Shaping a nanobody against a mycobacterial polyketide cyclase

Target, a Mycobacterium polyketide cyclase or one domain of it: MILTADRQIAASPAAVWELLVDLDAWPKWGPTIRGARLDEPHTELGLHATGMVQTSLLVSAPFEVTEFDPGRSWAWKVAGVPATRHRVDPVGDGARVSMSVPWWAAPYLTVCSIAVRRIDAMLTGA

Starting nanobody: DVQLQESGGGLVQAGGSLRLSCAASGSISSFVAVGWWRQAPGKEREFVARIIARRYTSLADSVKGRFTISIDSAENTLALQMNRLKPEDTAVYYCFASDRTGYWGQGTQVTVSS

Co-folded model of the target and the binder:
Amino acid sequence: MILTADRQIAASPAAVWELLVDLDAWPKWGPTIRGARLDEPHTELGLHATGMVQTSLLVSAPFEVTEFDPGRSWAWKVAGVPATRHRVDPVGDGARVSMSVPWWAAPYLTVCSIAVRRIDAMLTGA
Amino acid sequence: DVQLQESGGGLVQAGGSLRLSCAASGSISSFVAVGWWRQAPGKEREFVARIIARRYTSLADSVKGRFTISIDSAENTLALQMNRLKPEDTAVYYCFASDRTGYWGQGTQVTVSS
Repeated sequence: MILTADRQIAASPAAVWELLVDLDAWPKWGPTIRGARLDEPHTELGLHATGMVQTSLLVSAPFEVTEFDPGRSWAWKVAGVPATRHRVDPVGDGARVSMSVPWWAAPYLTVCSIAVRRIDAMLTGA
Repeated sequence: DVQLQESGGGLVQAGGSLRLSCAASGSISSFVAVGWWRQAPGKEREFVARIIARRYTSLADSVKGRFTISIDSAENTLALQMNRLKPEDTAVYYCFASDRTGYWGQGTQVTVSS
């Protein structure tokens, strides 16, 4: 059972996607993220890319990208635990961004809801 | 507290060119997204152009091939070069920049006469 927060955004799917895969943008839309970096030799997000994510509680955790469909979706494990799945779909002239968590992480859905609202604000000023 | 100031609007004949500039109170390069929107009288505000992460450029279909968006790091400005202007480009043009939240400028009027 997968729980999803989503939002329709008046911006192209490509614009949404660029925010989802830009590690420098993650702290801007991710309320629990203070920073992130990729391990060498990775220069961009991709399948099996690894790195470190710093949380708002000053805890750094390793991550690995476990799903990557360019322009559409990606998902990861953080500290070996399946975490969020990020997706963008075209809807008319705009996009729908979705962030999903396993059912046992239901409280994190509130964080995902904030994140999708921030992405909309970052792209459209909403 | 971010302040955005547009300049460069005015009256131009159809077929002409105009360059808009937007100055930010902080570094324009520090924003995740920067861009331009416009609003014609009696219409909703519409997207014109945007740069994401200083490199991913999008333009509205109605302006592709005619408008160019760029960041001038030396002048700390966002620019919109508008070529082959048409009367339907007449609008108030707003600078937009975002970090965690979005900020709008006050707007600059562009009027294209036939």

The site is mostly helical, combining target residues between Ala10 and Lys28 with the stretch from Ala121 to Gly125. It offers nonpolar side chains (Leu19, Met122, Leu123) and charged ones (Glu18, Asp22, Lys28). Numbering is sequential along each chain, and CDR1 to CDR3 are the nanobody's binding loops. Nothing here is measured: every structure and outcome is predicted. Each mutant is made from, and compared with, the best design so far.

1. Problem: What does p.Gly102Trp in CDR3 do? Solution: Computed binding goes down sharply. The glycine only grazes target Ala121, and with tryptophan the nanobody cannot be placed reliably. The large ring may not fit here.

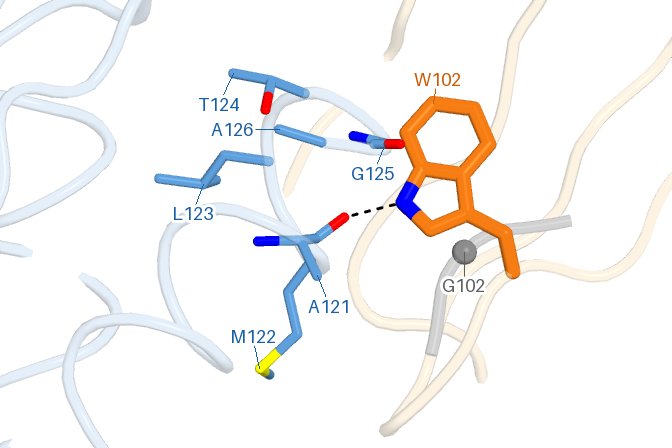
Close-up of p.Gly102Trp, with the old residue gray, the new one orange and target Ala121 to Ala126 blue. Dashes in these pictures mark polar contacts in a single prediction; the text goes by what most predictions agree on, which may be fewer bonds.

2. Problem: How does p.Phe96Trp in CDR3 fare? Solution: It is far inferior by the score. Phenylalanine rests against target Met122, Leu123, Thr124 and Gly125, while the mutant has no dependable pose. A larger ring probably crowds this helix end.

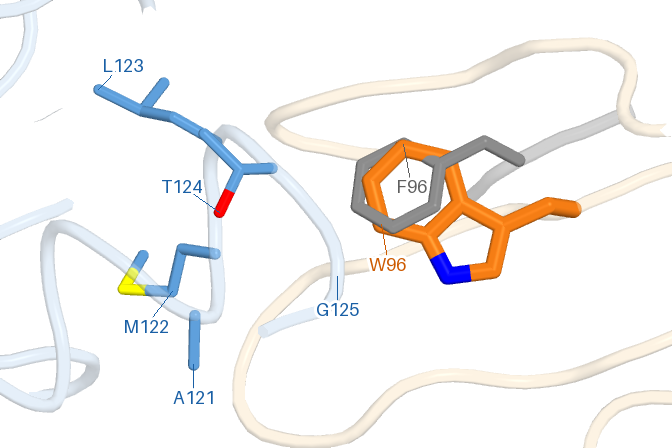
The p.Phe96Trp replacement beside target Ala121 to Gly125.

3. Problem: What follows from p.Val32Ser in CDR1? Solution: The mutant is much less likely to bind, by the model. Valine packs against target Lys28 and Met122, whereas serine leaves the complex uncertain. A small polar group presumably cannot cover these long side chains as valine does.

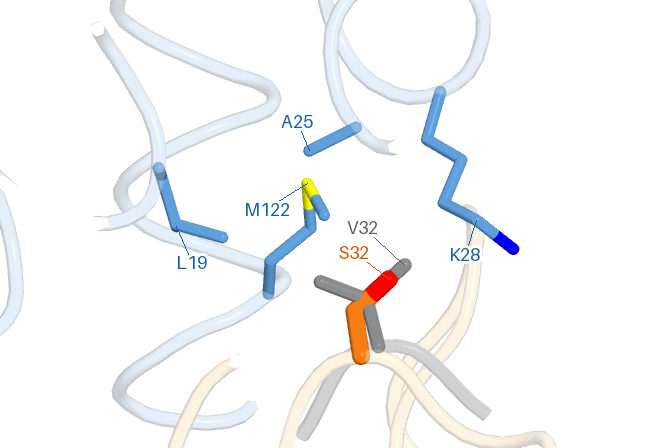
View of p.Val32Ser with target Leu19, Ala25, Lys28 and Met122.

4. Problem: What is the effect of p.Ser58Pro in CDR2? Solution: Computed binding falls steeply. Serine has no lasting target contact to lose, so contacts do not explain why the mutant lacks a reliable pose. Proline may distort the local backbone.

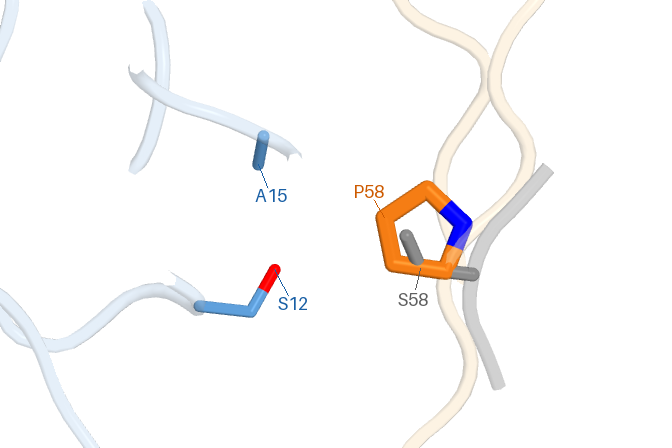
Target Ser12 and Ala15 near p.Ser58Pro.

5. Problem: How does p.Ser98Gln in CDR3 compare? Solution: By the score, it is greatly inferior. Serine sits against target Met122 and hydrogen-bonds to its backbone. Glutamine yields no trustworthy pose and, although polar, is probably too long for that close approach.

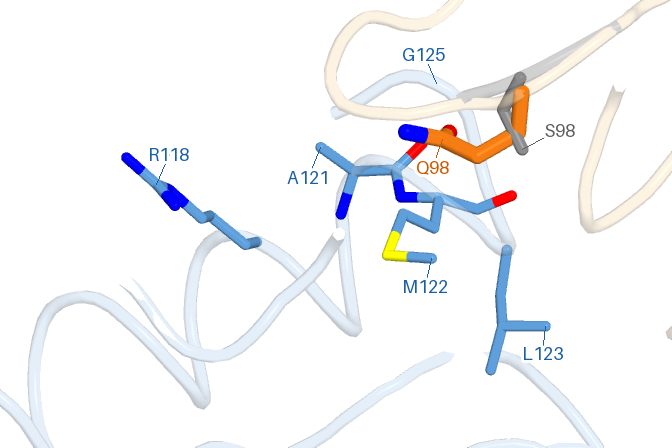
The p.Ser98Gln mutant laid onto the earlier design's pose, near target Arg118, Ala121 and Met122.

6. Problem: What happens with p.Asp99Ser and p.Arg100Phe together in CDR3? Solution: Computed binding drops a long way, and the placement becomes uncertain. Asp99 ordinarily forms a salt bridge with target Lys28. Arg100 leans on that lysine and hydrogen-bonds to the target's Pro27 backbone, though close to its like-charged Arg118. Neither replacement can be blamed alone.

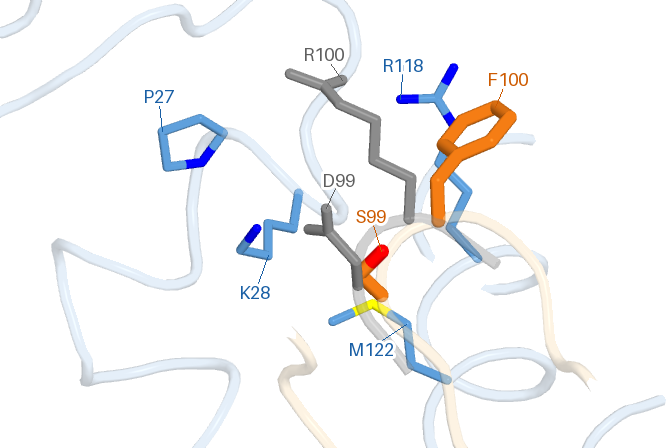
Both p.Asp99Ser and p.Arg100Phe, with target Pro27, Lys28, Arg118 and Met122.

7. Problem: What about p.Ile28Leu in CDR1 with p.Arg100Gly? Solution: The model finds this pair far less likely to bind, and settles on no pose. Ile28 has no regular target partner, while glycine removes the side chain lying against target Lys28. Altered shape in either loop could be responsible.

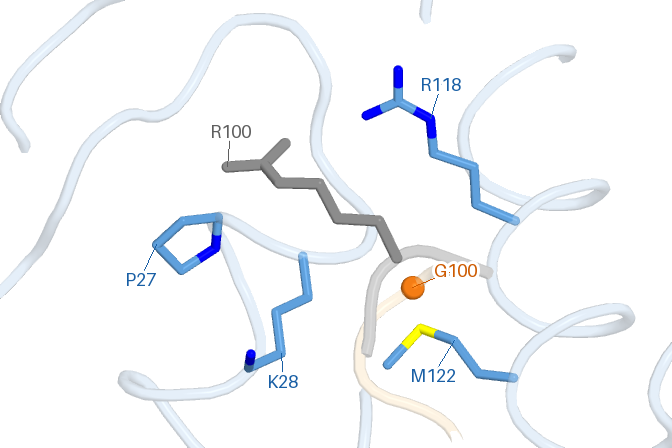
Close-up of p.Arg100Gly with target Pro27, Lys28, Arg118 and Met122.

8. Problem: How do p.Ala53Arg in CDR2 and p.Arg100Leu perform together? Solution: The mutant is inferior by the score. Ala53 touches target Asp22, so arginine could in principle pair with that acid, but no reliable pose supports this. Its effect cannot be separated from that of leucine at 100.

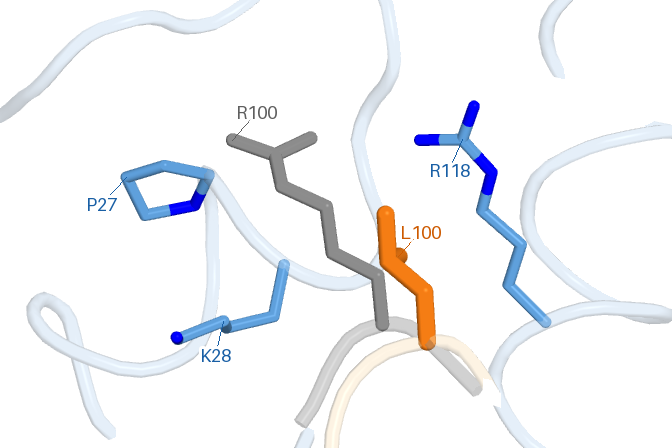
Target Pro27, Lys28 and Arg118 around p.Arg100Leu.

9. Problem: What does p.Ser98Arg do? Solution: Computed binding goes down heavily. The serine's hydrogen bond to the target Met122 backbone gives way to an uncertain complex. As with glutamine, excess length is a plausible cause.

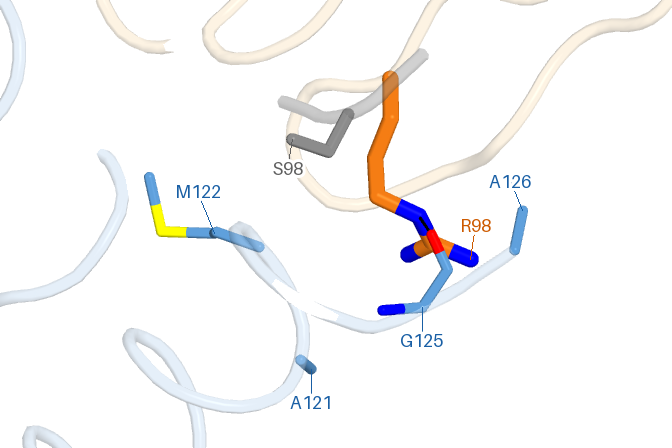
View of p.Ser98Arg with target Ala121, Met122, Gly125 and Ala126.

10. Problem: How does p.Ser58Asp fare? Solution: It is far superior by the score and becomes the best design so far. Where serine makes no lasting contact, aspartate brushes target Ser12 and Ala15, while binder Phe96 loses its packing against target Thr124. Such light contacts hardly explain the gain, though a carboxylate may suit the start of this helix, where backbone amides are typically exposed.

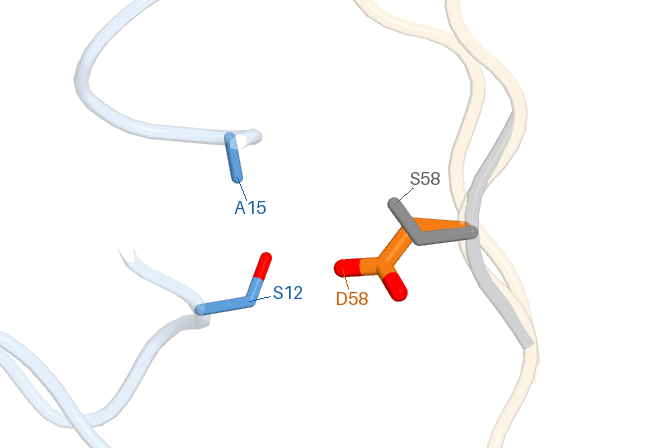
The p.Ser58Asp replacement beside target Ser12 and Ala15.

11. Problem: With Asp58 in place, what follows from p.Gly102Gln? Solution: Computed binding goes up, and the replacement is kept. Glycine now has no consistent partner, whereas glutamine packs against target Ala121. A slim, flexible side chain may fit where tryptophan does not, although tryptophan is tested only without Asp58.

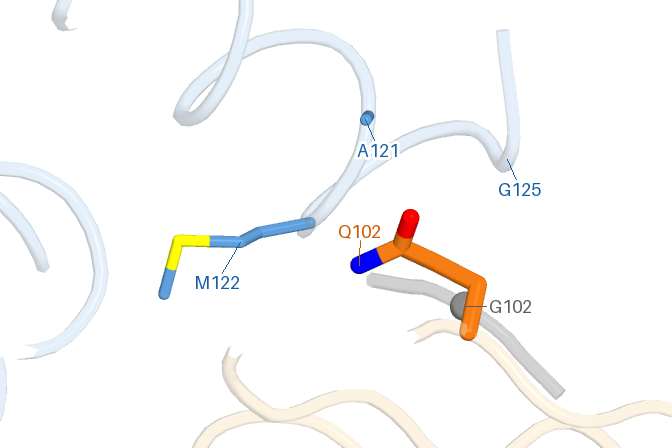
Close-up of p.Gly102Gln with target Ala121, Met122 and Gly125.

12. Problem: What is the effect of p.Arg100Ser plus p.Thr101Asn in CDR3? Solution: Computed binding is essentially unchanged, and neither is kept. Serine only skims target Lys28, giving up the hydrogen bond to Pro27 but also removing a positive charge near target Arg118. Neither residue at binder position 101 engages the target steadily.

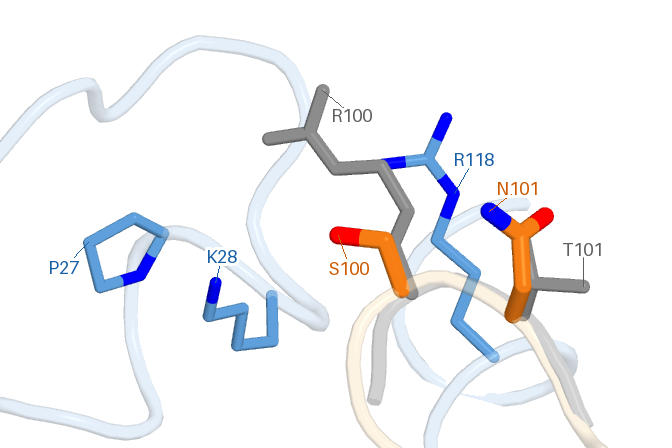
Both p.Arg100Ser and p.Thr101Asn, with target Pro27, Lys28 and Arg118.

13. Problem: How does p.Arg100Ser compare on its own? Solution: It is about level by the score and is set aside. Serine lightly touches target Pro27 and Lys28, and the lost hydrogen bond may be offset by relieved repulsion. The match with the preceding mutant suggests that Asn101 adds little.

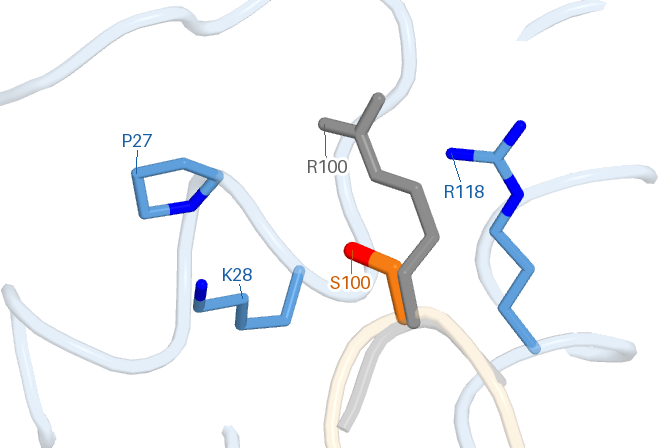
Target Pro27, Lys28 and Arg118 around p.Arg100Ser.

14. Problem: What happens with p.Ala33Val in CDR1 and p.Ile52Thr in CDR2? Solution: The mutant is more likely to bind, by the model, and both replacements carry forward. Position 52 trades packing against target Ala15, Leu19 and Leu123 for packing and a hydrogen bond with Glu18, a natural partner for a hydroxyl. Position 33 extends its faint contact with target Met122 to Leu19 and Leu123. Binder Val32, Arg50 and Arg54 gain packing against target Leu19, Leu123 and Glu18 respectively, while binder Arg55 loses a salt bridge to Glu18. The interface appears to resettle, and neither replacement earns sole credit.

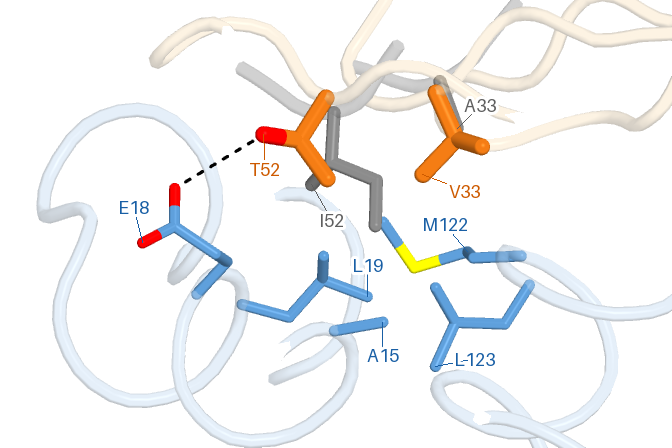
View of p.Ala33Val and p.Ile52Thr with target Ala15, Glu18, Leu19, Met122 and Leu123.

15. Problem: What does p.Arg100Tyr do? Solution: Computed binding holds about steady, so arginine stays. By now it only grazes target Pro27 and Lys28. Tyrosine lies against Lys28, but the added packing brings no evident benefit.

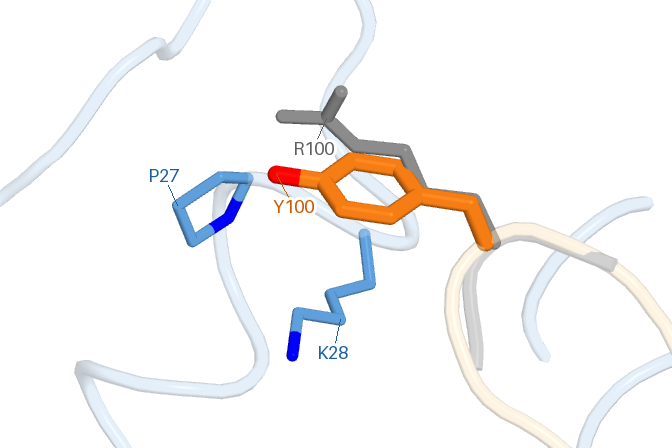
The p.Arg100Tyr replacement beside target Pro27 and Lys28.

16. Problem: How does p.Arg100Lys fare? Solution: It is about as likely to bind, by the model, and is not adopted. Lysine keeps the charge and turns a glancing contact with target Lys28 into packing. Since serine and tyrosine also make little difference, this position seems permissive in these later designs.

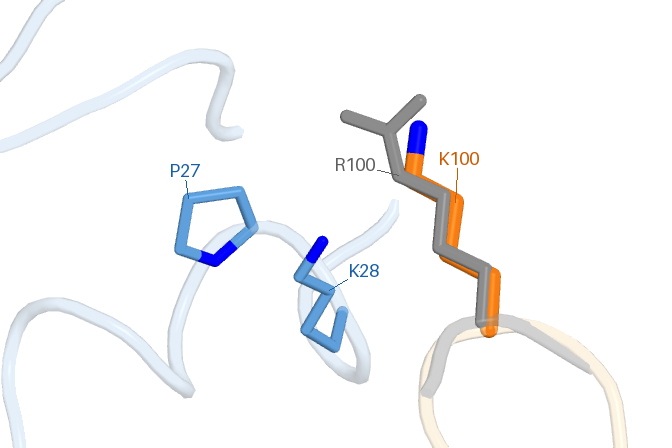
Close-up of p.Arg100Lys with target Pro27 and Lys28.

17. Problem: What follows from p.Phe96Met? Solution: The result is a near tie by the score, and phenylalanine remains. Methionine loosens the packing against target Met122 and Gly125. In possible compensation, binder Val33 packs against target Leu19, and binder Arg50 and Asp58 hydrogen-bond to the target backbone at Ala10 and Ser12 respectively.

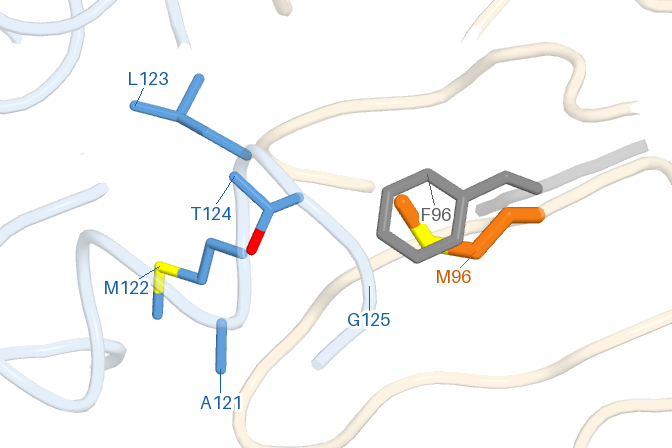
Target Ala121 to Gly125 near p.Phe96Met.

18. Problem: What is the effect of p.Asp99Gln? Solution: Computed binding hardly moves, and aspartate is retained. Glutamine forfeits the salt bridge to target Lys28 and merely brushes Lys28 and Met122, while binder Val33 gains packing against target Leu123. The bridge therefore looks dispensable in this design.

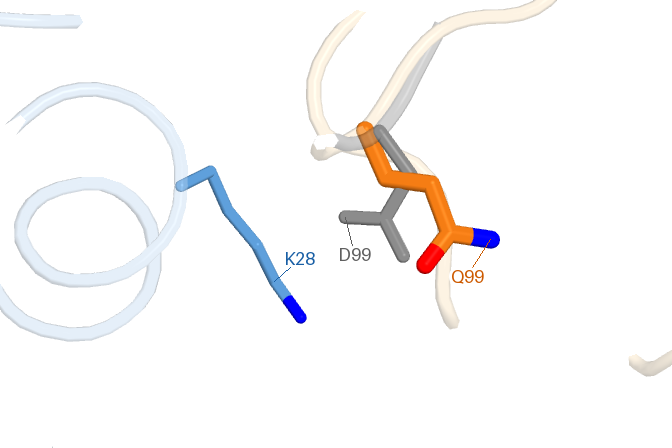
View of p.Asp99Gln with target Lys28.

The best design overall carries p.Ala33Val, p.Ile52Thr, p.Ser58Asp and p.Gly102Gln: DVQLQESGGGLVQAGGSLRLSCAASGSISSFVVVGWWRQAPGKEREFVARITARRYTDLADSVKGRFTISIDSAENTLALQMNRLKPEDTAVYYCFASDRTQYWGQGTQVTVSS

By the model, it is far more likely to bind than the starting nanobody, and its interface is predicted with confidence.

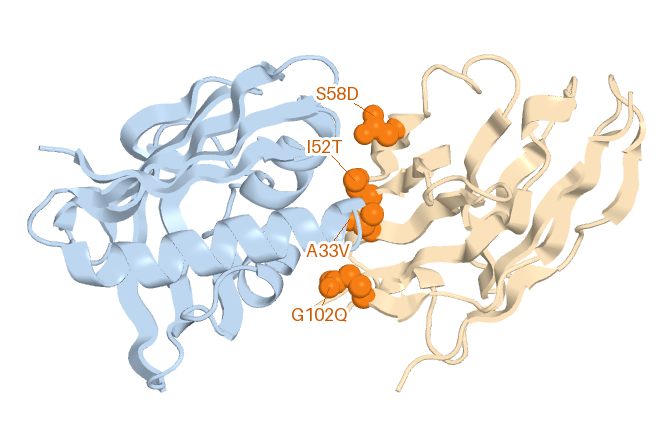
The whole final complex, with the target pale blue, the binder pale orange and side chains that differ from the start as orange spheres.

Around target Met122, the predictions favor a close fit: nonpolar valine at binder position 32, small serine at 98 to bond with the backbone, phenylalanine or methionine at 96, and glutamine at 102. Binder Arg50 hydrogen-bonds to the target Leu123 backbone and framework Trp37 rests on target Thr124, though neither is tested by replacement.

Along the other face of the site, they favor polar partners. Binder Asp58, from the largest predicted gain, joins Tyr56 in hydrogen-bonding to target Ser12 in the final complex. Target Glu18 takes a salt bridge from binder Arg54 and a hydrogen bond from Thr52, which is tested only alongside Val33.

In the later designs, binder position 99 accepts glutamine and 100 accepts serine, tyrosine or lysine, although double replacements involving these positions lower computed binding in the starting design. The predictions, also from that starting design, argue against tryptophan at 96 or 102, long side chains at 98, serine at 32 and proline at 58.